Recognition of a Hoylesella lipocalin-like protein by a helical minibinder

The site on this lipocalin-like domain-containing protein from Hoylesella posed a problem of mixed chemistry. Its strands offered methionine, leucine and phenylalanine among small hydroxyl groups, while arginines and glutamates lay close by. A binder had to cover the nonpolar patches while accommodating charges of both signs.

Target: MKRNIRLSVCYFIIGCMFVSCDLETERAGRVEGMWHLEQVDSLQTNGVCDLSDRRLFWSFERRLMSLSDADWQHLEYLLRFNDTGDSLFLSDPYESNREKGDIAISDAAVLAPYGIHSLNDHFKIELLSGQKMLLSNTRWRLRFRKF

Starting binder: MKYTEEEIEQLLIKLRDALYLLKQLQKKAKKLSKKEKKKIKKIFKKADELVEEAKKSGSDFFQKDVEKLSKIIKFLRKILKKN

In silico complex, binder last:
Amino acid sequence: MKRNIRLSVCYFIIGCMFVSCDLETERAGRVEGMWHLEQVDSLQTNGVCDLSDRRLFWSFERRLMSLSDADWQHLEYLLRFNDTGDSLFLSDPYESNREKGDIAISDAAVLAPYGIHSLNDHFKIELLSGQKMLLSNTRWRLRFRKF
Amino acid sequence: MKYTEEEIEQLLIKLRDALYLLKQLQKKAKKLSKKEKKKIKKIFKKADELVEEAKKSGSDFFQKDVEKLSKIIKFLRKILKKN
């Protein structure tokens, strides 16, 4: 019994070391996919911004997140994210530019149309199902539908 | 290899989003704008370049990605032809 437990732990550690480079095995997890941002609430003012008629999306793939506007009114951005189970942390926003290299975003105001107001932002995951996602922090509440 | 892992991730997320937008356009019987078609064609061009480069390198690291990209590109072209 004890010998088998130690061998299982060793195989697990070794397995993690050899599998980490496979793109198919490094998934974004439960947030994976394309999410339509339908509403942003200001918790400080009780303001409600209904975005259901806009086509603003948060998309997650592996370790990368994108912000996109299918109506071309805003620029598109990329970020890193970390899903801890209870929270979603966003960091390192940039604009992709293959000719000049990626351009780090230094002004969070450009992210505001997507419901993000800090270069390092975080949200409590209030609801996450296959169809709906609800995020909140002290200032904002964001409502999504899986696209 | 000419592409970094992050550049591959950027391309994969853009290809998947293009797939979902094309599927929704079919569902709603909408046509693509000229801007949308141009962006999708640009994404296809970059995906073709990645596939070509992965074939030349022979790297096992990208083998599964090359297969996935080829399938996605083929499917997206079929949808684009119908619209």

The 83-residue binder met the site mainly through its first helix. Each design was made from the best so far, the incumbent, and compared with it. All structures and binding effects were computed, not measured. Residues belong to the binder unless assigned to the target.

1. E6->L + L12->Q + D17->K replaced a hydrogen-bond partner of target Y94, a leucine grazing target E61, and an aspartate touching target M34 and S59. With these mutations, affinity was predicted to fall sharply. No reliable pose emerged, so the loss could not be traced to any one change.

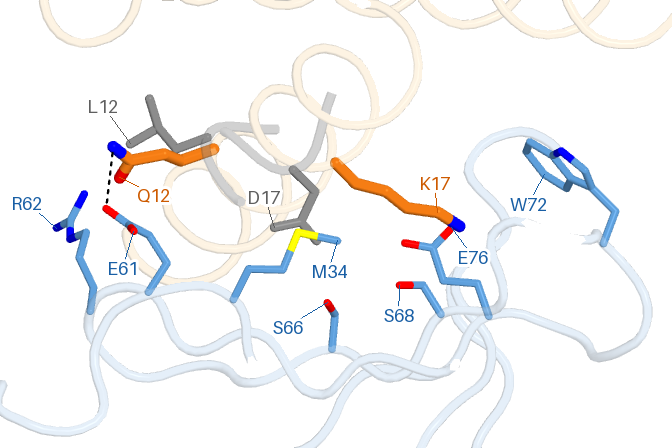
D17->K and L12->Q are shown near target M34, E61 and S66, with old side chains gray, new ones orange and target residues blue. Dashes in these pictures mark polar contacts in a single prediction; the text counts only contacts that most of the models share.

2. K14->D + F61->Y + K64->L altered lysines that brushed target S96 and E24, respectively, and a loop residue without steady contact. Judged against the incumbent, the modelled hold was far looser. The pose was again uncertain, leaving the cause unresolved.

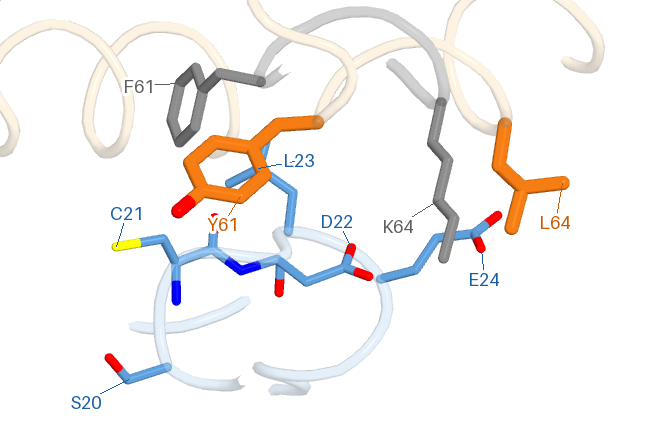
F61->Y and K64->L are overlaid on the earlier pose near target D22, L23 and E24.

3. E9->I + K14->R removed a glutamate paired with target R62, R63 and R80, along with the lysine near target S96. Predicted binding far surpassed that of the incumbent, and both mutations were kept. I9 lay against target E61, R62 and L64, while R14 formed a salt bridge with target E76. Nonpolar packing may have been worth more than exposed ion pairs, although the two contributions were not separated.

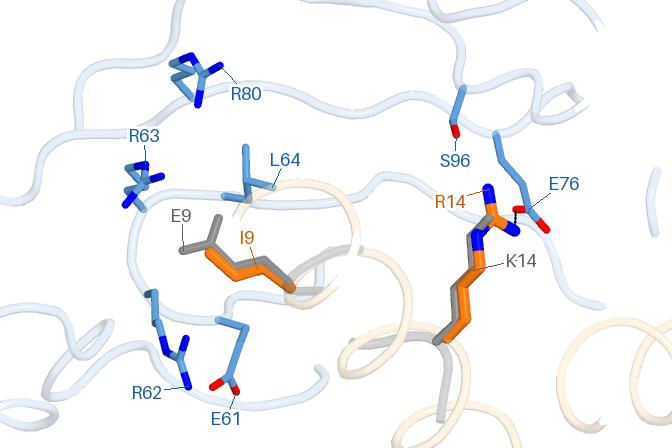
E9->I and K14->R are shown with target E61, R62, L64 and E76.

4. D17->N + K31->N + F62->Y changed the aspartate hydrogen-bonded to target S59 and two loop residues lacking steady contacts. Affinity was predicted to rise, and this design became the incumbent. In a shifted pose, N17 retained both that bond and the contact with target M34, and Y62 reached target T25 and R62. A neutral amide may have been cheaper to bury than a carboxylate, but the new tyrosine contacts could also have contributed.

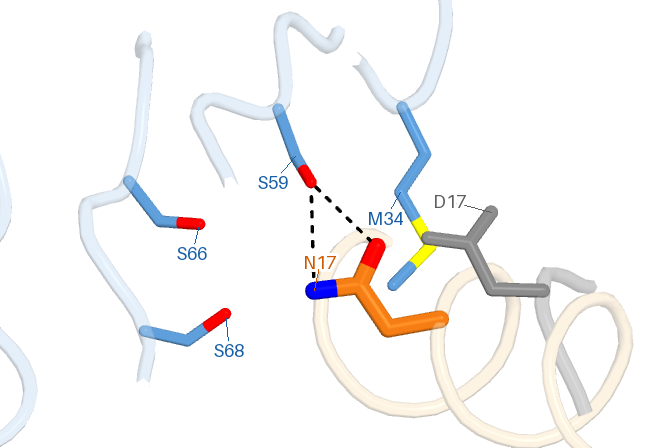
D17->N is shown near target M34 and S59, with the old binder overlaid on the new pose.

5. Y20->A alone removed a ring that rested on target F18, M34 and F147. Relative to the incumbent, the computed hold was firmer, and the alanine was carried forward. A20 touched only target F147. Since less contact proved favorable, the tyrosine had perhaps crowded the helix against this patch.

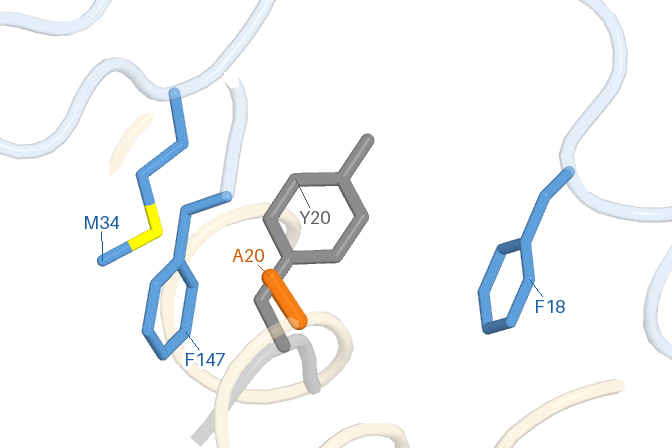
Y20->A is shown with target F18, M34 and F147.

6. N17->W + A20->F + K68->W put aromatic rings in place of the partner of target S59, the alanine on target F147, and a lysine without steady contact. Predicted binding trailed the incumbent's by a wide margin. Both W17 and F20 touched target M34, F57 and A70, but the hydrogen bond from position 17 vanished and the pose shifted. The added bulk may have prevented the helix from seating well.

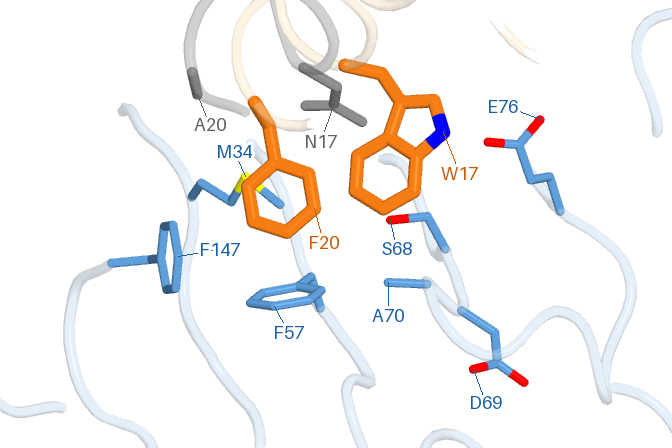
N17->W and A20->F are shown with target M34, F57, A70 and F147.

7. Q10->R + Q26->V replaced one glutamine that lay on target L78 and hydrogen-bonded to target Y94, and another with no lasting contact. The expected result was a steep fall in affinity. R10 gained a salt bridge to target D102, while E6 lost its bridge to target R63. A long, charged side chain may have fitted poorly beside the target's leucine, though an effect of V26 could not be excluded.

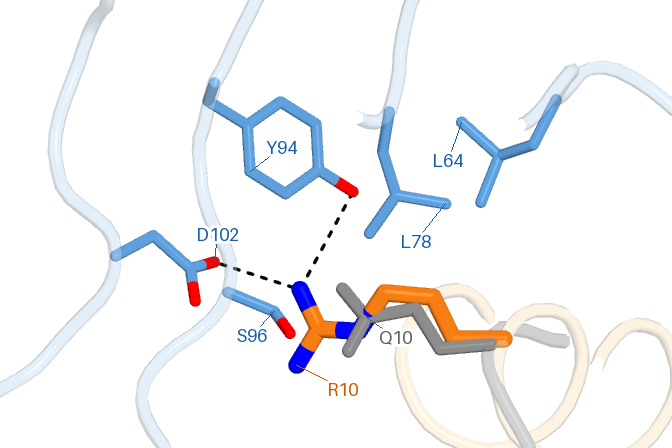
Q10->R is shown with target L78, Y94, S96 and D102.

8. K2->I changed a terminal loop residue that had no steady partner. Against the incumbent, the modelled hold was neither firmer nor looser, and the mutation was not kept. I2 only skimmed target R98, consistent with a peripheral position.

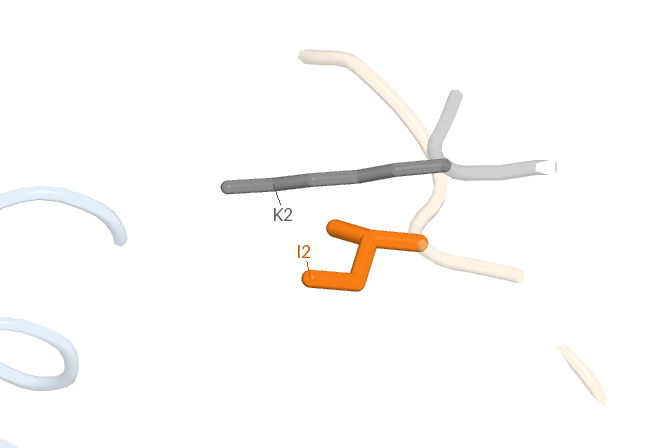
K2->I is shown with no target residue near enough to draw.

9. L21->P + Q26->M replaced a leucine seated on target M34 and F147 and the noncontacting glutamine. Computed binding fell far short of the incumbent's. P21 scarcely reached target F147, M26 met target Y11, and the pose moved, breaking the bridge from R14 to target E76. Proline lacks a backbone amide hydrogen and plausibly distorted the main binding helix.

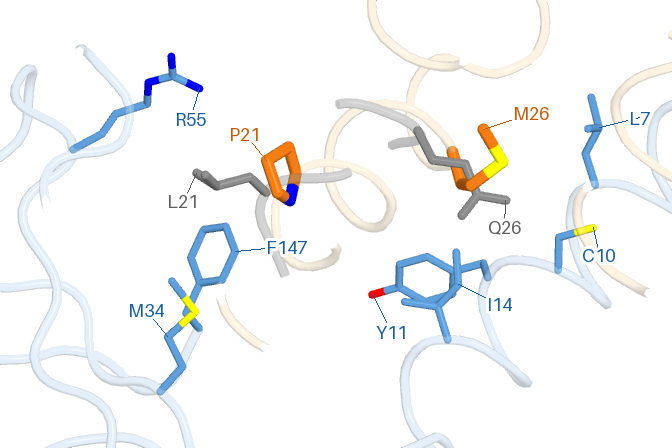
L21->P and Q26->M are shown with target Y11, M34 and F147.

10. K64->Q neutralized a third-helix lysine that by then made no steady contact. Affinity was predicted to stay about level, and the incumbent remained. Q64 likewise found no partner, so this charge appeared to matter little.

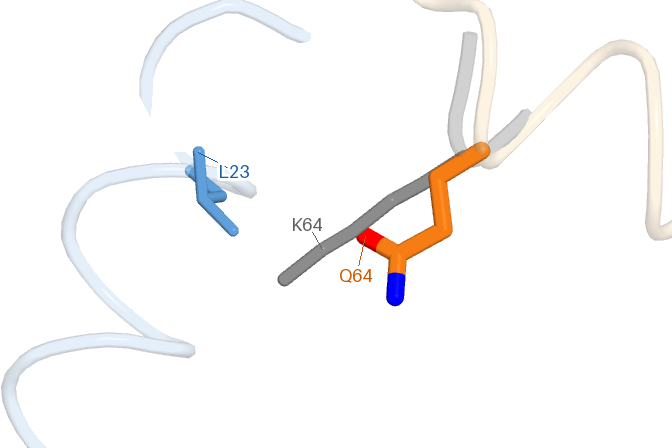
K64->Q is shown near target L23.

11. N17->L + K23->Y + Y62->H changed the asparagine bonded to target S59, a noncontacting lysine, and the tyrosine on target R62. Compared with the incumbent's, the predicted hold was looser. The binder adopted a different pose, with L17 against target S59, F60 and E61, Y23 against target R98, and H62 disengaged. Leucine's inability to supply the hydrogen bond may have helped unsettle the original arrangement.

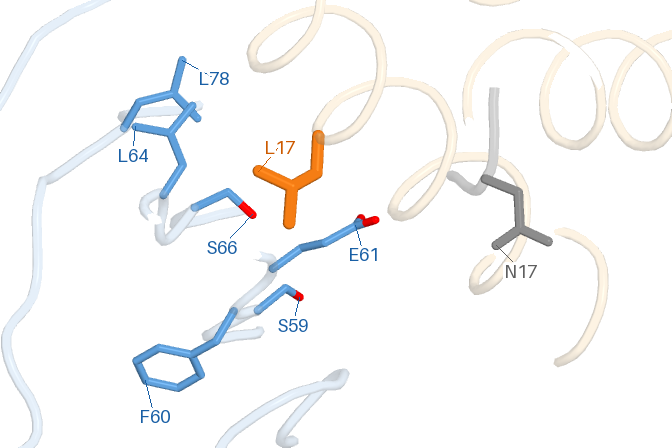
N17->L is shown near target S59, F60 and E61, with the old binder overlaid on the new pose.

12. L19->A + K68->P altered two helical residues, neither in steady contact with the target. Modelled binding lagged behind the incumbent's. The replacements made no lasting contacts either, and Y62 lost touch with target R62. The cost may have been indirect, through poorer internal packing or a proline disturbing the third helix.

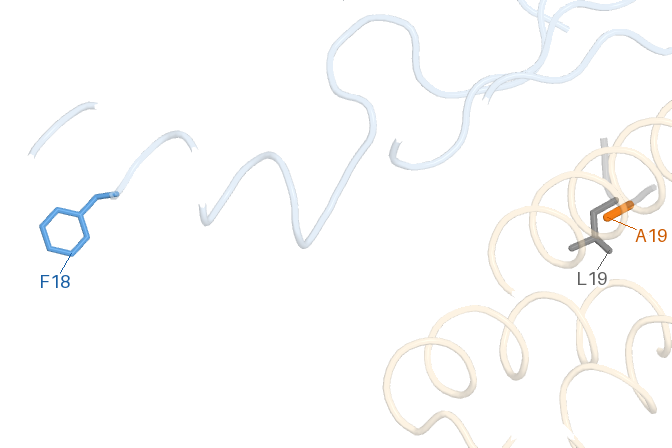
L19->A is shown near target F18.

13. Q10->V + K39->E replaced the glutamine touching target L78 and Y94, and a second-helix lysine close to the like charge of target R55. Affinity was predicted to increase, and the pair entered the incumbent. V10 gave up the hydrogen bond to target Y94 but stayed on target L78, while E39 formed a salt bridge with target R55. Either the compact nonpolar contact or the conversion of repulsion into attraction could have explained the gain.

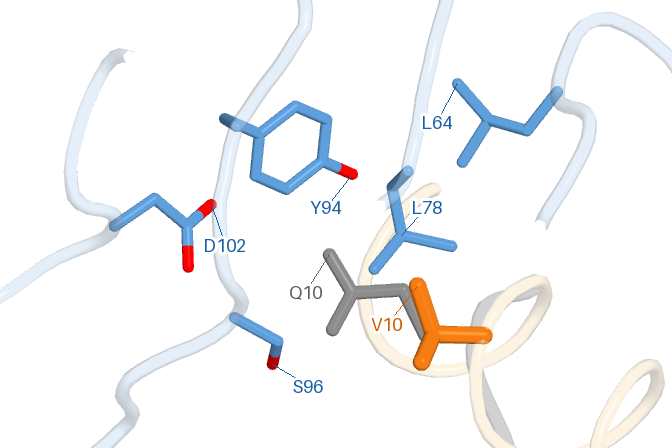
Q10->V is shown with target L64, L78 and Y94.

14. K2->P + E7->T + K46->Y changed a lysine grazing target R98, a glutamate salt-bridged to that arginine, and a lysine grazing target W72. Set against the incumbent, the computed hold was weaker. None of the new residues maintained a contact. Loss of the ion pair at position 7 was a plausible cause, although it was not tested alone.

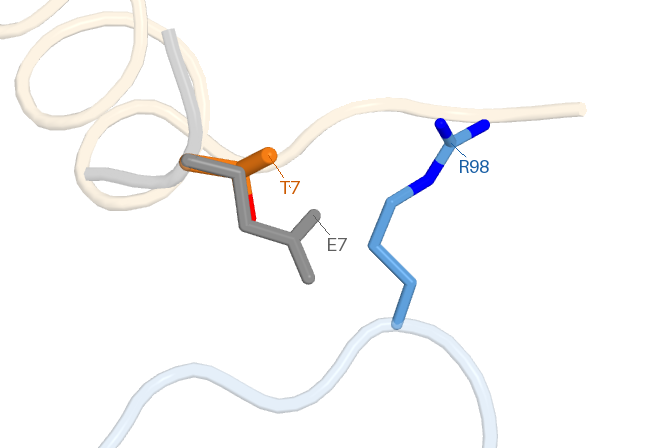
E7->T is shown with target R98.

15. K2->I + L12->M altered the lysine at the edge of target R98 and a leucine now resting on target E61. Predicted binding trailed that of the incumbent. Both replacements kept the same partners, while Y62 again left target R62. The earlier tolerance of I2 cast suspicion on the more flexible methionine, but the contacts offered no clear explanation.

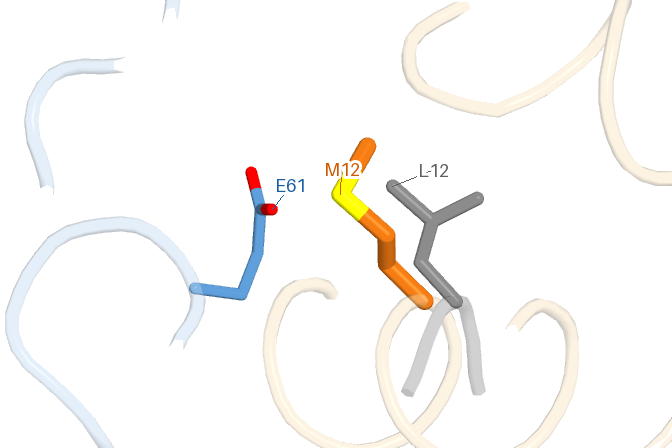
L12->M is shown with target E61.

16. Q63->E added a charge at a third-helix position with no steady partner. Affinity was expected to hold roughly constant, and the mutation was left out. E63 formed no lasting contact, presumably lying too far from the target's charges to matter.

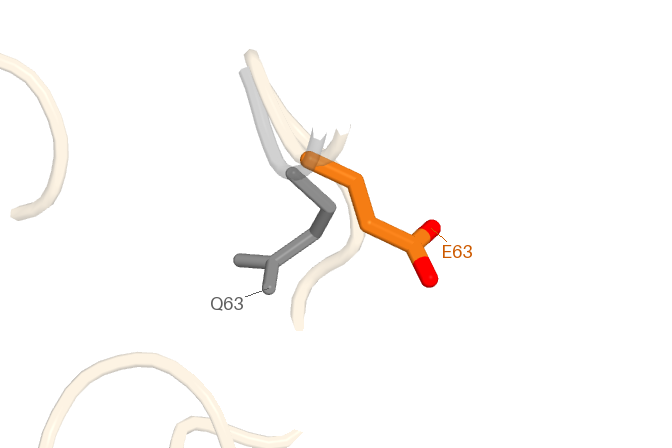
Q63->E is shown with no target residue within drawing range.

17. R16->K + S57->N replaced a noncontacting serine and an arginine that paired with target E61 but lay near target R27 and R62. Judged against the incumbent, the modelled hold was much the same, and neither change was adopted. K16 bridged target E32 and E61, while N57 stayed clear of the target. Either basic side chain appeared adequate at position 16.

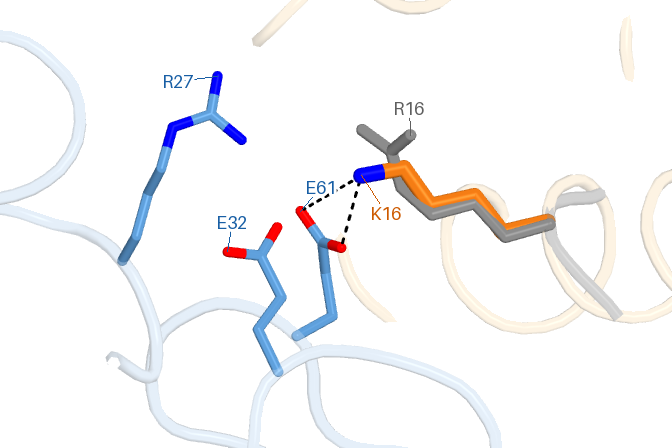
R16->K is shown with target R27, E32 and E61.

18. M1->S + K2->I changed the terminal methionine, whose backbone hydrogen-bonded to target R98, and the lysine brushing that same residue. Computed binding resembled that of the incumbent, which stayed in place. S1 preserved the bond and I2 the glancing contact, as befitted an interaction that relied on the backbone.

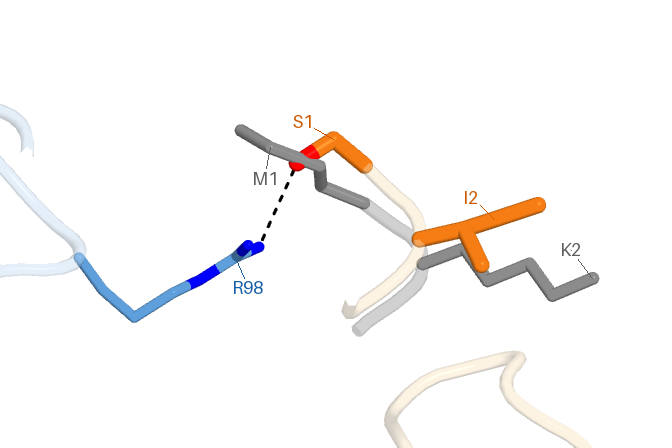
M1->S and K2->I are shown with target R98.

The best design overall was the thirteenth, carrying E9->I + Q10->V + K14->R + D17->N + Y20->A + K31->N + K39->E + F62->Y. It was predicted to bind far better than the starting binder, with a confidently modelled interface.

Final binder: MKYTEEEIIVLLIRLRNALALLKQLQKKAKNLSKKEKKEIKKIFKKADELVEEAKKSGSDFYQKDVEKLSKIIKFLRKILKKN

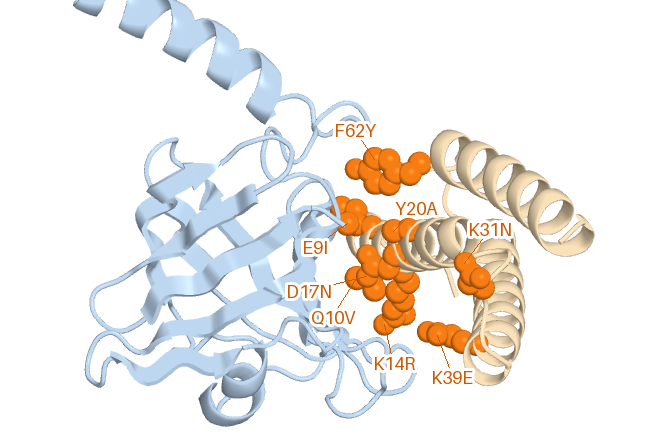
The final complex is shown with the target pale blue, the binder pale orange and side chains differing from the start as orange spheres.

The predictions favored an intact first helix with a compact, largely aliphatic face: I9 and I13 against target E61 and L64, V10 on target L78, L12 beside target E61, and L21 on target F57, A70 and F147. Position 17 appeared best served by a small, neutral hydrogen-bond partner for target S59, and position 20 by alanine, the one gain isolated by a single mutation.

Around this face, the favored design placed acids at positions 5 and 6 for target R63, at 7 for target R98 and at 39 for target R55. Bases at 14 and 16 met target E76 and E61, and Y62 rested on target R62. Although most evidence came from combined mutations, the predictions argued against large rings at 17 and 20, arginine at 10, prolines within helices, and assuming that more contacts or salt bridges would mean tighter binding.